A nanobody against a bacterial SRPBCC family protein

The starting design was a nanobody that sat with all three CDRs against a patch of loops and helices on its target, a bacterial SRPBCC family protein. Nothing was measured in the lab: the structures were predicted, and each effect was judged from the computed interface.

Target sequence: MLKVFVSSVIPAPADQVWAIVRDFNDMPSWHPIVTRSTIEGGKASDCIGCIRSLTLADGVKVREQLLSLSDYDYNFSYCILESGLDVENYVAKVEFTPVTDSDHTFGRWSVEFDTPPGKEQEMADIISRTVFQDGFDALKKHFQARD

Starting nanobody: QVQLVESGGGLVQAGDSLRLSCAASGRTAFTYATGWFRQALGKEREFVAVIIWKGDSTYYTDSVKGRFTISRDNAKNTVYLQMNSLKPEDTAVYYCARSIRYLWDIGDFEGYVNYWGQGTQVTVSS

A model of the two together, with the target as the first chain:
């Protein structure tokens, strides 16, 4: 069981950051890795148990299921059902907390997962850098103001 | 774990064309960008071209604009560099380069490269 954790401060109020990220089906609009998302079976994207079918920039497919969503606490959790990546038993959580003195947002993205033997570092690097950090960096750029 | 295999280099005359190929093999990590660098004898390695997977945006160094075209074939996981109107100044070893990270600054593509090919020689005689 591997664990990955990435955190970042986003220069925007937490309700504004959450409004973007909370839509389980809208990942293509903000995350640089994701080109397409559809919710299977015509379910609402905030329905617990709904499944998003993602296509990544290089054509890799991922199916993810929403496990929990809290608009009050600004977090959601999800798992991977099927993936073209070498991960198994993948359960992740995204959380946002107001930084009260700046009105910025402290974001946390964490996961536990397994890999085939010998893939541990490669998968941890892809998840921490390409999925989590690049996702936070995209959110930062979205909210960055001119000097 | 990602292996980049270049092909298509060779000896040609000025004004000729060549097409370089860069195929990824093995179990491949996600790809944000693939591009080409070149290194002439006694010179520093320089950026030539890059293609970004999301949106298929392309960028070129000034000396090759209008002559070189970078493209990709998703089904083959292969990137091509079509080199037209070749000049003796284009003589170099050409390296395929791949980034698994989003390219926030095109001007620093070399700093984003995670995987390099072994290189293929292109020689353009006058």
């Amino acid at each position: 069981m591997l664990k990955v954790f990435v955190s970042s401060v986003i220069p925007a109020p937490a309700d504004q950051v959450w409004a973007i990220v909370r839509d389980f089906n809208d990942m293509p609009s903000w995350h640089p890795i994701v080109t397409r998302s559809t919710i299977e079976g015509g379910k609402a994207s905030d329905c617990i148990g709904c499944i998003r079918s993602l296509t990544l920039a290089d054509g890799v497919k991922v199916r993810e299921q929403l496990l929990s969503l809290s608009d009050y606490d600004y977090n959601f959790s999800y798992c991977i059902l099927e993936s073209g990546l070498d991960v198994e038993n993948y359960v992740a959580k995204v959380e946002f907390t107001p930084v009260t003195d700046s009105d910025h947002t402290f974001g946390r993205w964490s996961v536990e997962f397994d890999t085939p033997p010998g893939k541990e570092q490669e998968m941890a690097d892809i998840i921490s850098r390409t999925v989590f950090q690049d996702g936070f960096d995209a959110l930062k750029k979205h909210f960055q103001a001119r000097d | 774990q990602v292996q980049l295999v270049e092909s298509g280099g060779g000896l040609v005359q000025a004004g000729d064309s060549l097409r370089l190929s860069c195929a990824a093999s093995g179990r491949t990590a996600f790809t944000y960008a693939t591009g080409w660098f070149r290194q002439a004898l006694g010179k520093e390695r320089e950026f030539v071209a890059v293609i970004i997977w999301k949106g298929d945006s392309t960028y070129y160094t000034d000396s090759v604009k209008g002559r070189f075209t970078i493209s990709r074939d998703n089904a083959k996981n292969t990137v091509y560099l079509q080199m037209n109107s070749l000049k003796p100044e284009d003589t170099a070893v050409y390296y395929c380069a791949r980034s698994i990270r989003y390219l926030w600054d095109i001007g620093d593509f070399e700093g984003y490269v995670n995987y390099w090919g072994q290189g293929t020689q292109v020689t353009v005689s006058s």

Numbering runs sequentially along each chain, not by an antibody scheme. In CDR1, R27 formed a salt bridge with target D86, while F30 and Y32 lay against target I33 and T130. In CDR2, W53 covered target A57 and D58, and K54 hydrogen bonded to the target backbone at P28, H31 and V34. CDR3 followed a helical stretch, where the backbones of I100 and Y102 bonded to target T130 and D134, and W104 reached target A138 and K141.

The first trial, T28P+R101E, was predicted to be severely damaging. Binder T28 had only grazed target E122, and R101 target D134, yet the variant could not be placed reliably. Glutamate may have been repelled by D134, or proline may have distorted CDR1.

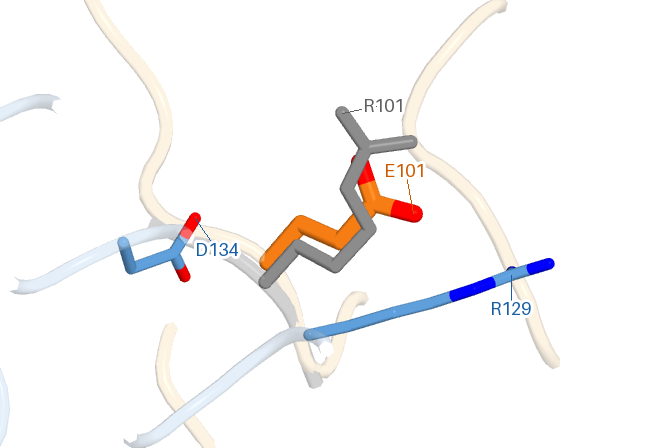
R101E, overlaid on the earlier pose near target R129 and D134, with the old side chain gray, the new one orange and target residues blue. Throughout, dashed lines are the polar contacts of just the one model drawn; some don't hold up in repeat predictions, and the text doesn't count them.

In trial 2, R27K was predicted to bind better and became the parent sequence. Lysine gave up the salt bridge to target D86 and only brushed target K119, but binder A29 gained a backbone hydrogen bond to target E122 and contact with M123. The benefit probably came from CDR1 resettling.

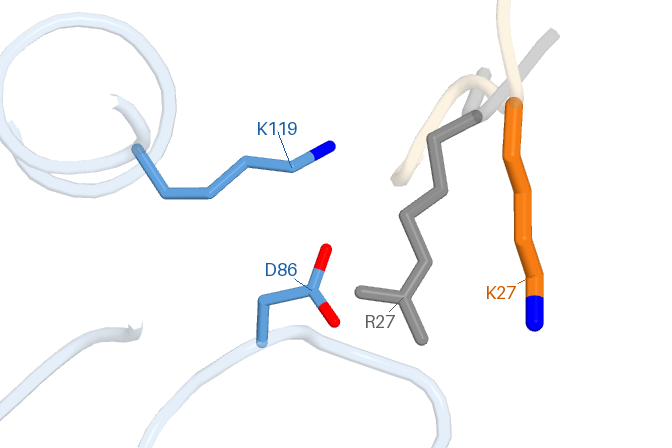
R27K with target D86 and K119.

A29P+I100L, in trial 3, was predicted to bind far more weakly. No dependable pose remained. Proline lacks an amide hydrogen and could have disrupted the backbone bond to target E122, while leucine could have disturbed the packing of I100 against target D125 and I126.

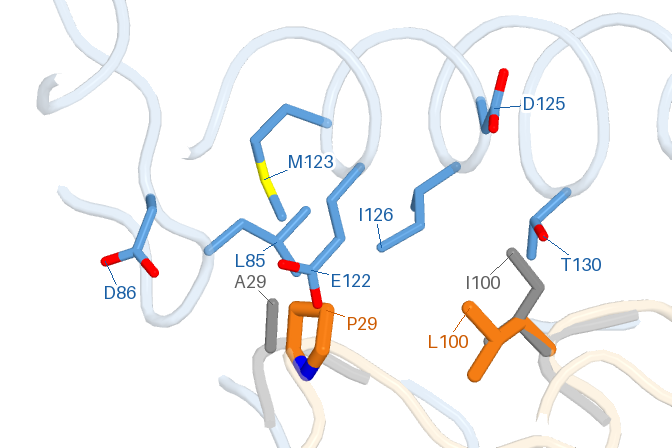
A29P+I100L with target E122, M123, D125, I126 and T130.

Trial 4 took I100L alone, and it too was predicted to be severely damaging. Isoleucine had rested on target D125 and I126 with its backbone bonded to T130; leucine left the pose uncertain. Moving one methyl branch was thus enough in this background.

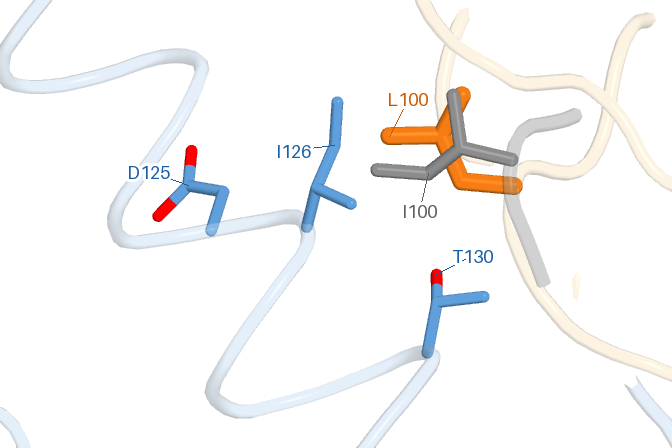
I100L with target D125, I126 and T130.

Trial 5, W53L+I100L, was predicted to be advantageous, and both substitutions were carried forward. The pose shifted, with L53 against target A57 and D58, and L100 retaining target I126 and the bond to T130. Binder K27 now paired with target D86, F30 gained target L85 and a backbone bond to D58, and A29 left target E122 and M123. Since only W53L separated this from trial 4, the smaller residue plausibly allowed a seating that suited L100.

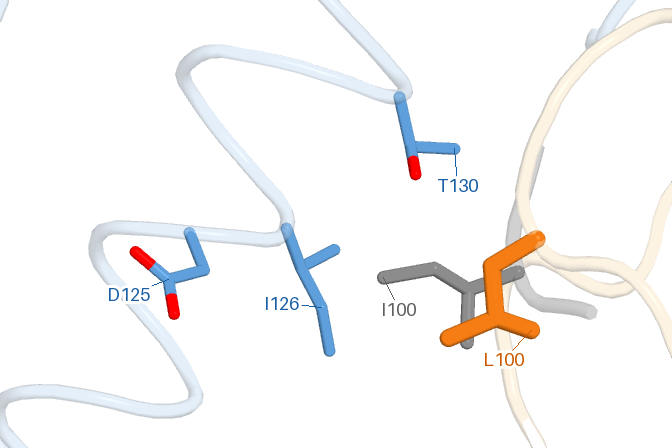
I100L, made alongside W53L, with target D125, I126 and T130.

Much weaker binding was predicted for K27R+R101S in trial 6. The parent sequence had salt bridges from K27 to target D86 and from R101 to target D134, whereas the variant had no reliable placement. Arginine preserves the charge at 27, which made serine the likelier cause.

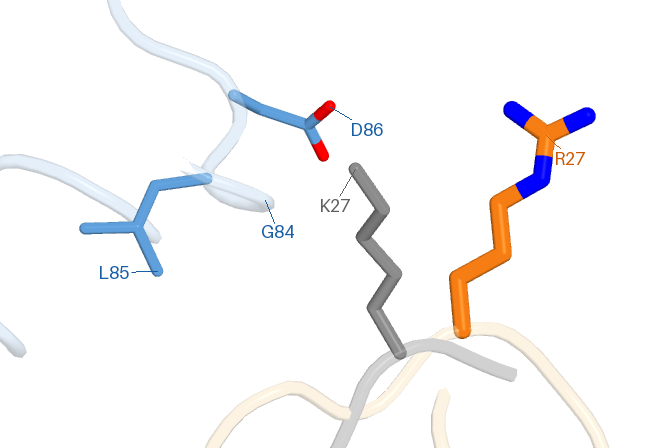
K27R, overlaid on the earlier pose near target G84, L85 and D86.

In trial 7, A29P+N114D was predicted to bind far worse. Proline turned a glancing contact with target L85 into packing, and binder position 114, previously unengaged, paired with target R129. However, the bridge from K27 to target D86 disappeared, perhaps because proline constrained CDR1.

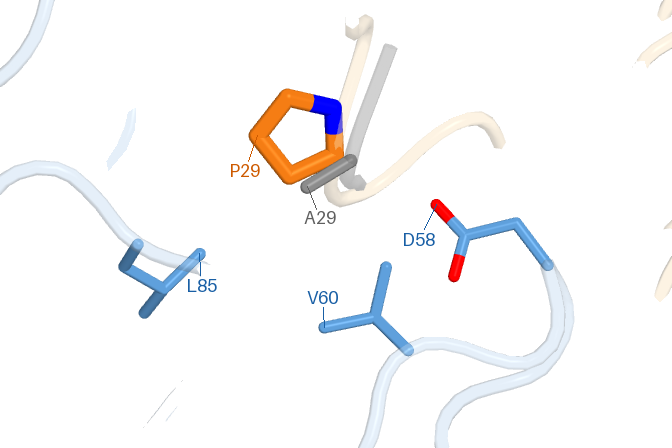
A29P with target D58, V60 and L85.

K27R+W104L was predicted to be tolerated in trial 8, with no clear gain, so the parent sequence stayed. Arginine bridged to target E122 as well as D86, while leucine only skimmed the helix where tryptophan had covered target A138 and K141. Gains and losses may have cancelled.

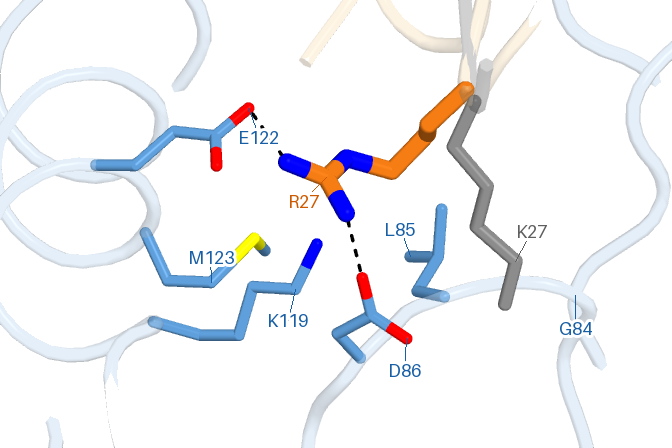
K27R with target L85, D86, K119 and E122.

Trial 9, A29F+L100F, was predicted to bind more weakly. Where alanine had made little contact, F29 leaned on target E122 and I126. Binder F100 kept the backbone bond to target T130 but lost I126, suggesting that the two rings fitted this helix less well than the smaller pair.

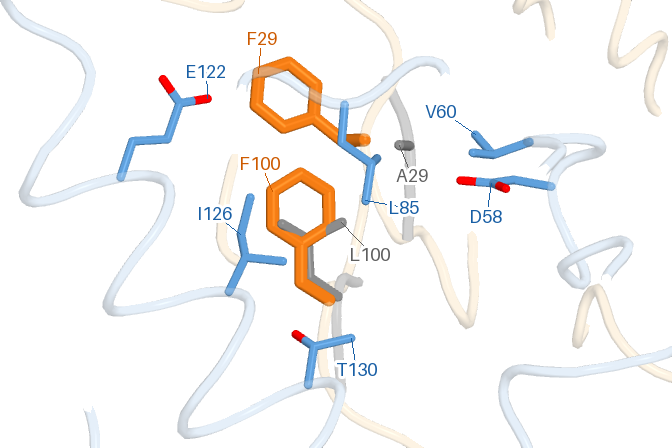
A29F+L100F with target L85, E122, I126 and T130.

For Y32R, in trial 10, the prediction was much worse binding. Tyrosine had touched target P32, I33, T130 and D134 and hydrogen bonded to the T130 backbone; arginine kept only I33. A flexible, charged side chain was apparently a poor replacement for a ring on this partly nonpolar surface.

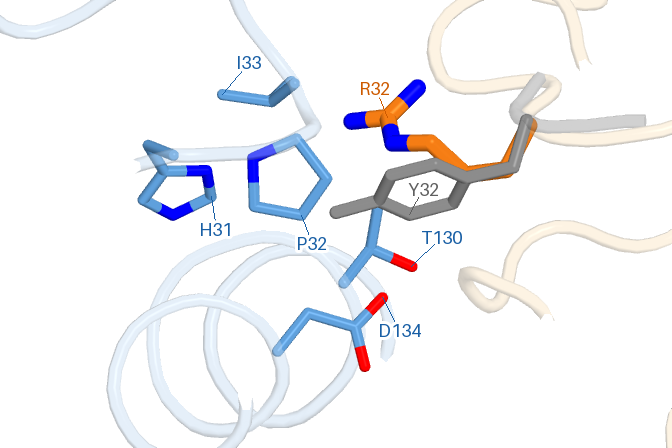
Y32R with target P32, I33, T130 and D134.

Trial 11 introduced T28D+F30S, which was predicted to be highly damaging. No convincing pose emerged. Binder F30 had nestled among target I33, L56, L85, I126 and V131, a hydrophobic cluster that serine could hardly fill. Aspartate at binder position 28 may also have been repelled by nearby target D58.

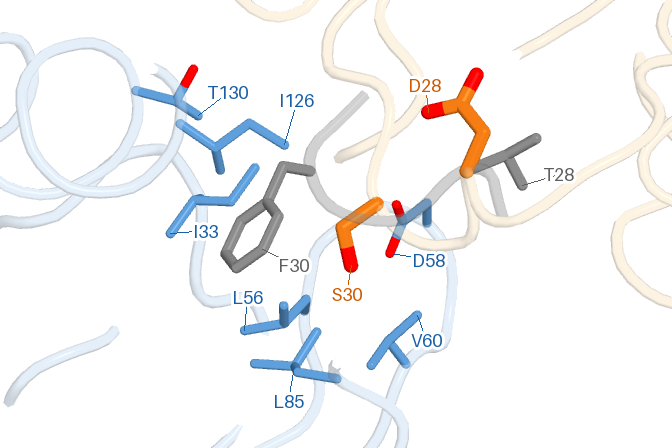
T28D+F30S, overlaid on the earlier pose near target I33, L56, D58, L85 and I126.

In trial 12, G55Y+Y102V was predicted to bind more tightly and became the parent sequence. Valine kept the contact with target P32 and the backbone bond to D134, and added packing on D134, while binder Y32 withdrew from target T130 and D134. Neither residue at binder position 55 touched the target steadily. The contacts did not clearly explain the gain or assign it to either substitution.

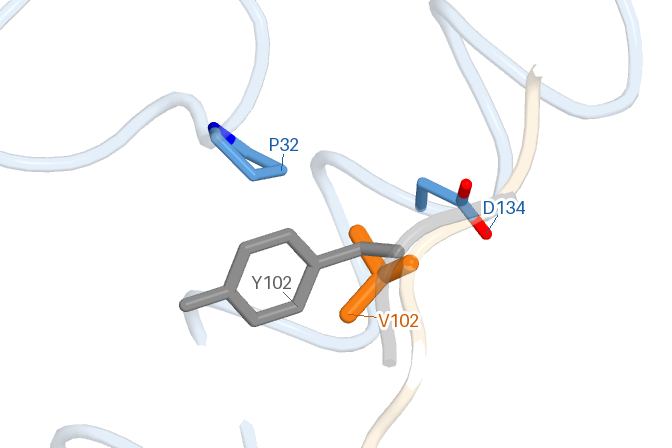
Y102V with target P32 and D134.

K27D+K54H, in trial 13, was predicted to bind far worse. The nanobody had no trustworthy pose. Aspartate reversed the charge facing target D86, and histidine was probably too short to reproduce lysine's bonds to the target backbone at P28, H31 and V34. Either could have been responsible.

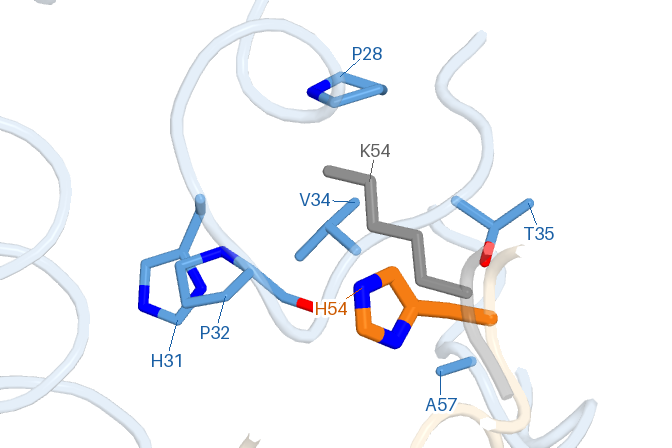
K54H, overlaid on the earlier pose near target P28, H31, P32 and V34.

Trial 14, W104Y+G107S, was predicted to be neutral and was not kept. Tyrosine held target K141 but lost tryptophan's contacts with D137 and A138, and binder position 107 stayed off the interface. This edge seemed able to accept a smaller ring.

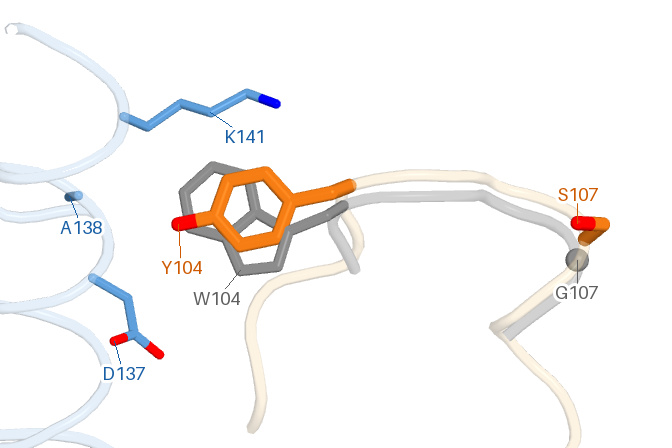
W104Y+G107S with target D137, A138 and K141.

Weaker binding was predicted for R101Y+W104F in trial 15. Phenylalanine retained tryptophan's partners, target D137, A138 and K141. Tyrosine still lay against target R129 but lost the salt bridge to D134, which probably outweighed any relief from separating two positive charges.

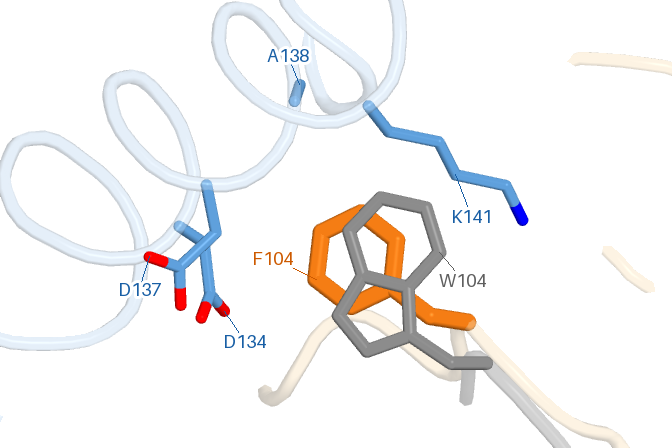
W104F with target D134, D137, A138 and K141.

In trial 16, F30Y was predicted to be tolerated, without displacing the parent sequence. The ring stayed among target L56, L85, I126 and V131, gaining I33 and G84 and losing T130. The site appeared to have room for a hydroxyl but little use for one.

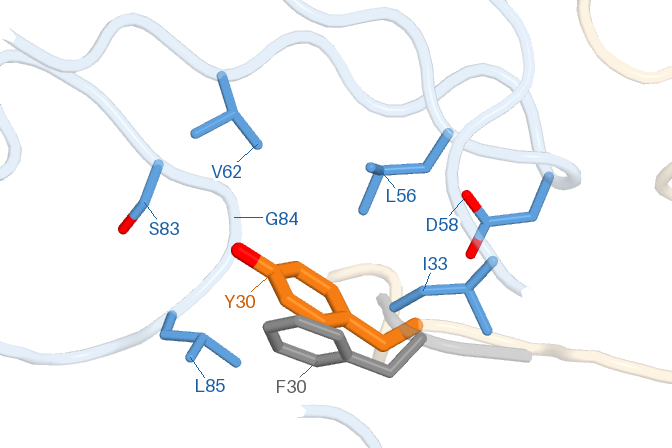
F30Y with target I33, L56, D58, G84 and L85.

The reversion L100I, in trial 17, was predicted to bind worse. Isoleucine kept the backbone bond to target T130 but lost leucine's packing on I126. This reversed the preference of trial 4, suggesting that the better isomer depended on how the nanobody was seated.

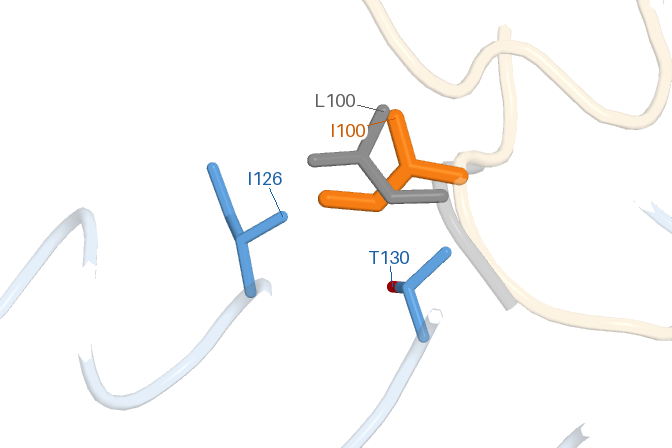
L100I with target I126 and T130.

Trial 18, T28K+Y32W, was predicted to be severely damaging. The variant could not be positioned with confidence. Binder T28 had only brushed target D58 and V60, whereas Y32 had rested on target P32 and I33. Tryptophan may have been too bulky there, though lysine could also have contributed.

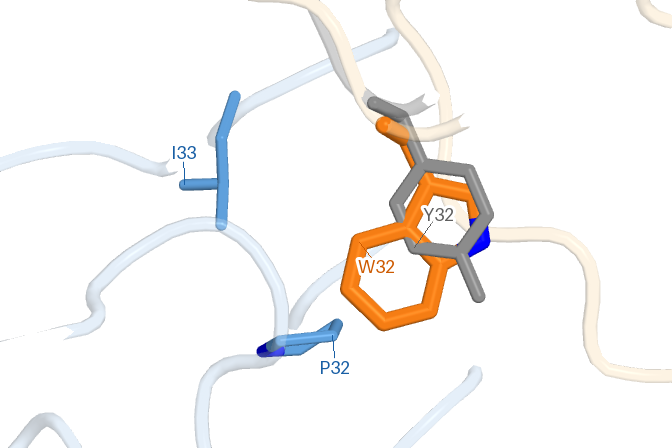
Y32W with target P32 and I33.

The best design was therefore the one from trial 12, carrying R27K+W53L+G55Y+I100L+Y102V. It was predicted to bind far better than the start, with a confidently modelled interface in which framework residues R72 and N74 also bonded to the backbone of target A57.

Final nanobody: QVQLVESGGGLVQAGDSLRLSCAASGKTAFTYATGWFRQALGKEREFVAVIILKYDSTYYTDSVKGRFTISRDNAKNTVYLQMNSLKPEDTAVYYCARSLRVLWDIGDFEGYVNYWGQGTQVTVSS

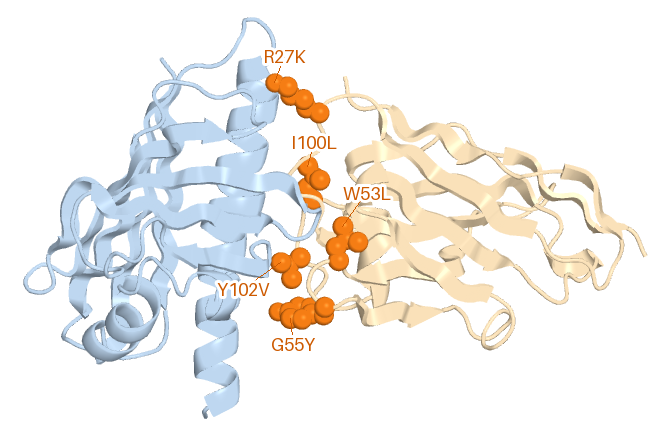
The whole final complex, with the target pale blue, the binder pale orange and side chains that differ from the start as orange spheres.

Against this target, the predictions favored an aromatic ring at binder position 30, set among target L56, L85, I126 and V131, and tyrosine at 32 against target P32 and I33. Around that core they favored positive side chains: lysine or arginine at 27 for target D86, arginine at 101 for target D134, and lysine at 54 for the backbone around target H31, although this evidence came mostly from paired substitutions. Leucine at 100 suited target I126 once position 53 was also leucine, valine fitted at 102, and both 100 and 102 held the target helix through backbone bonds. Binder position 104 appeared to accept smaller side chains. The changes to avoid were arginine at 32 and, as judged from pairs, removing or reversing those positive charges, serine at 30, tryptophan at 32, phenylalanines at 29 and 100, replacing T28, and putting proline into CDR1.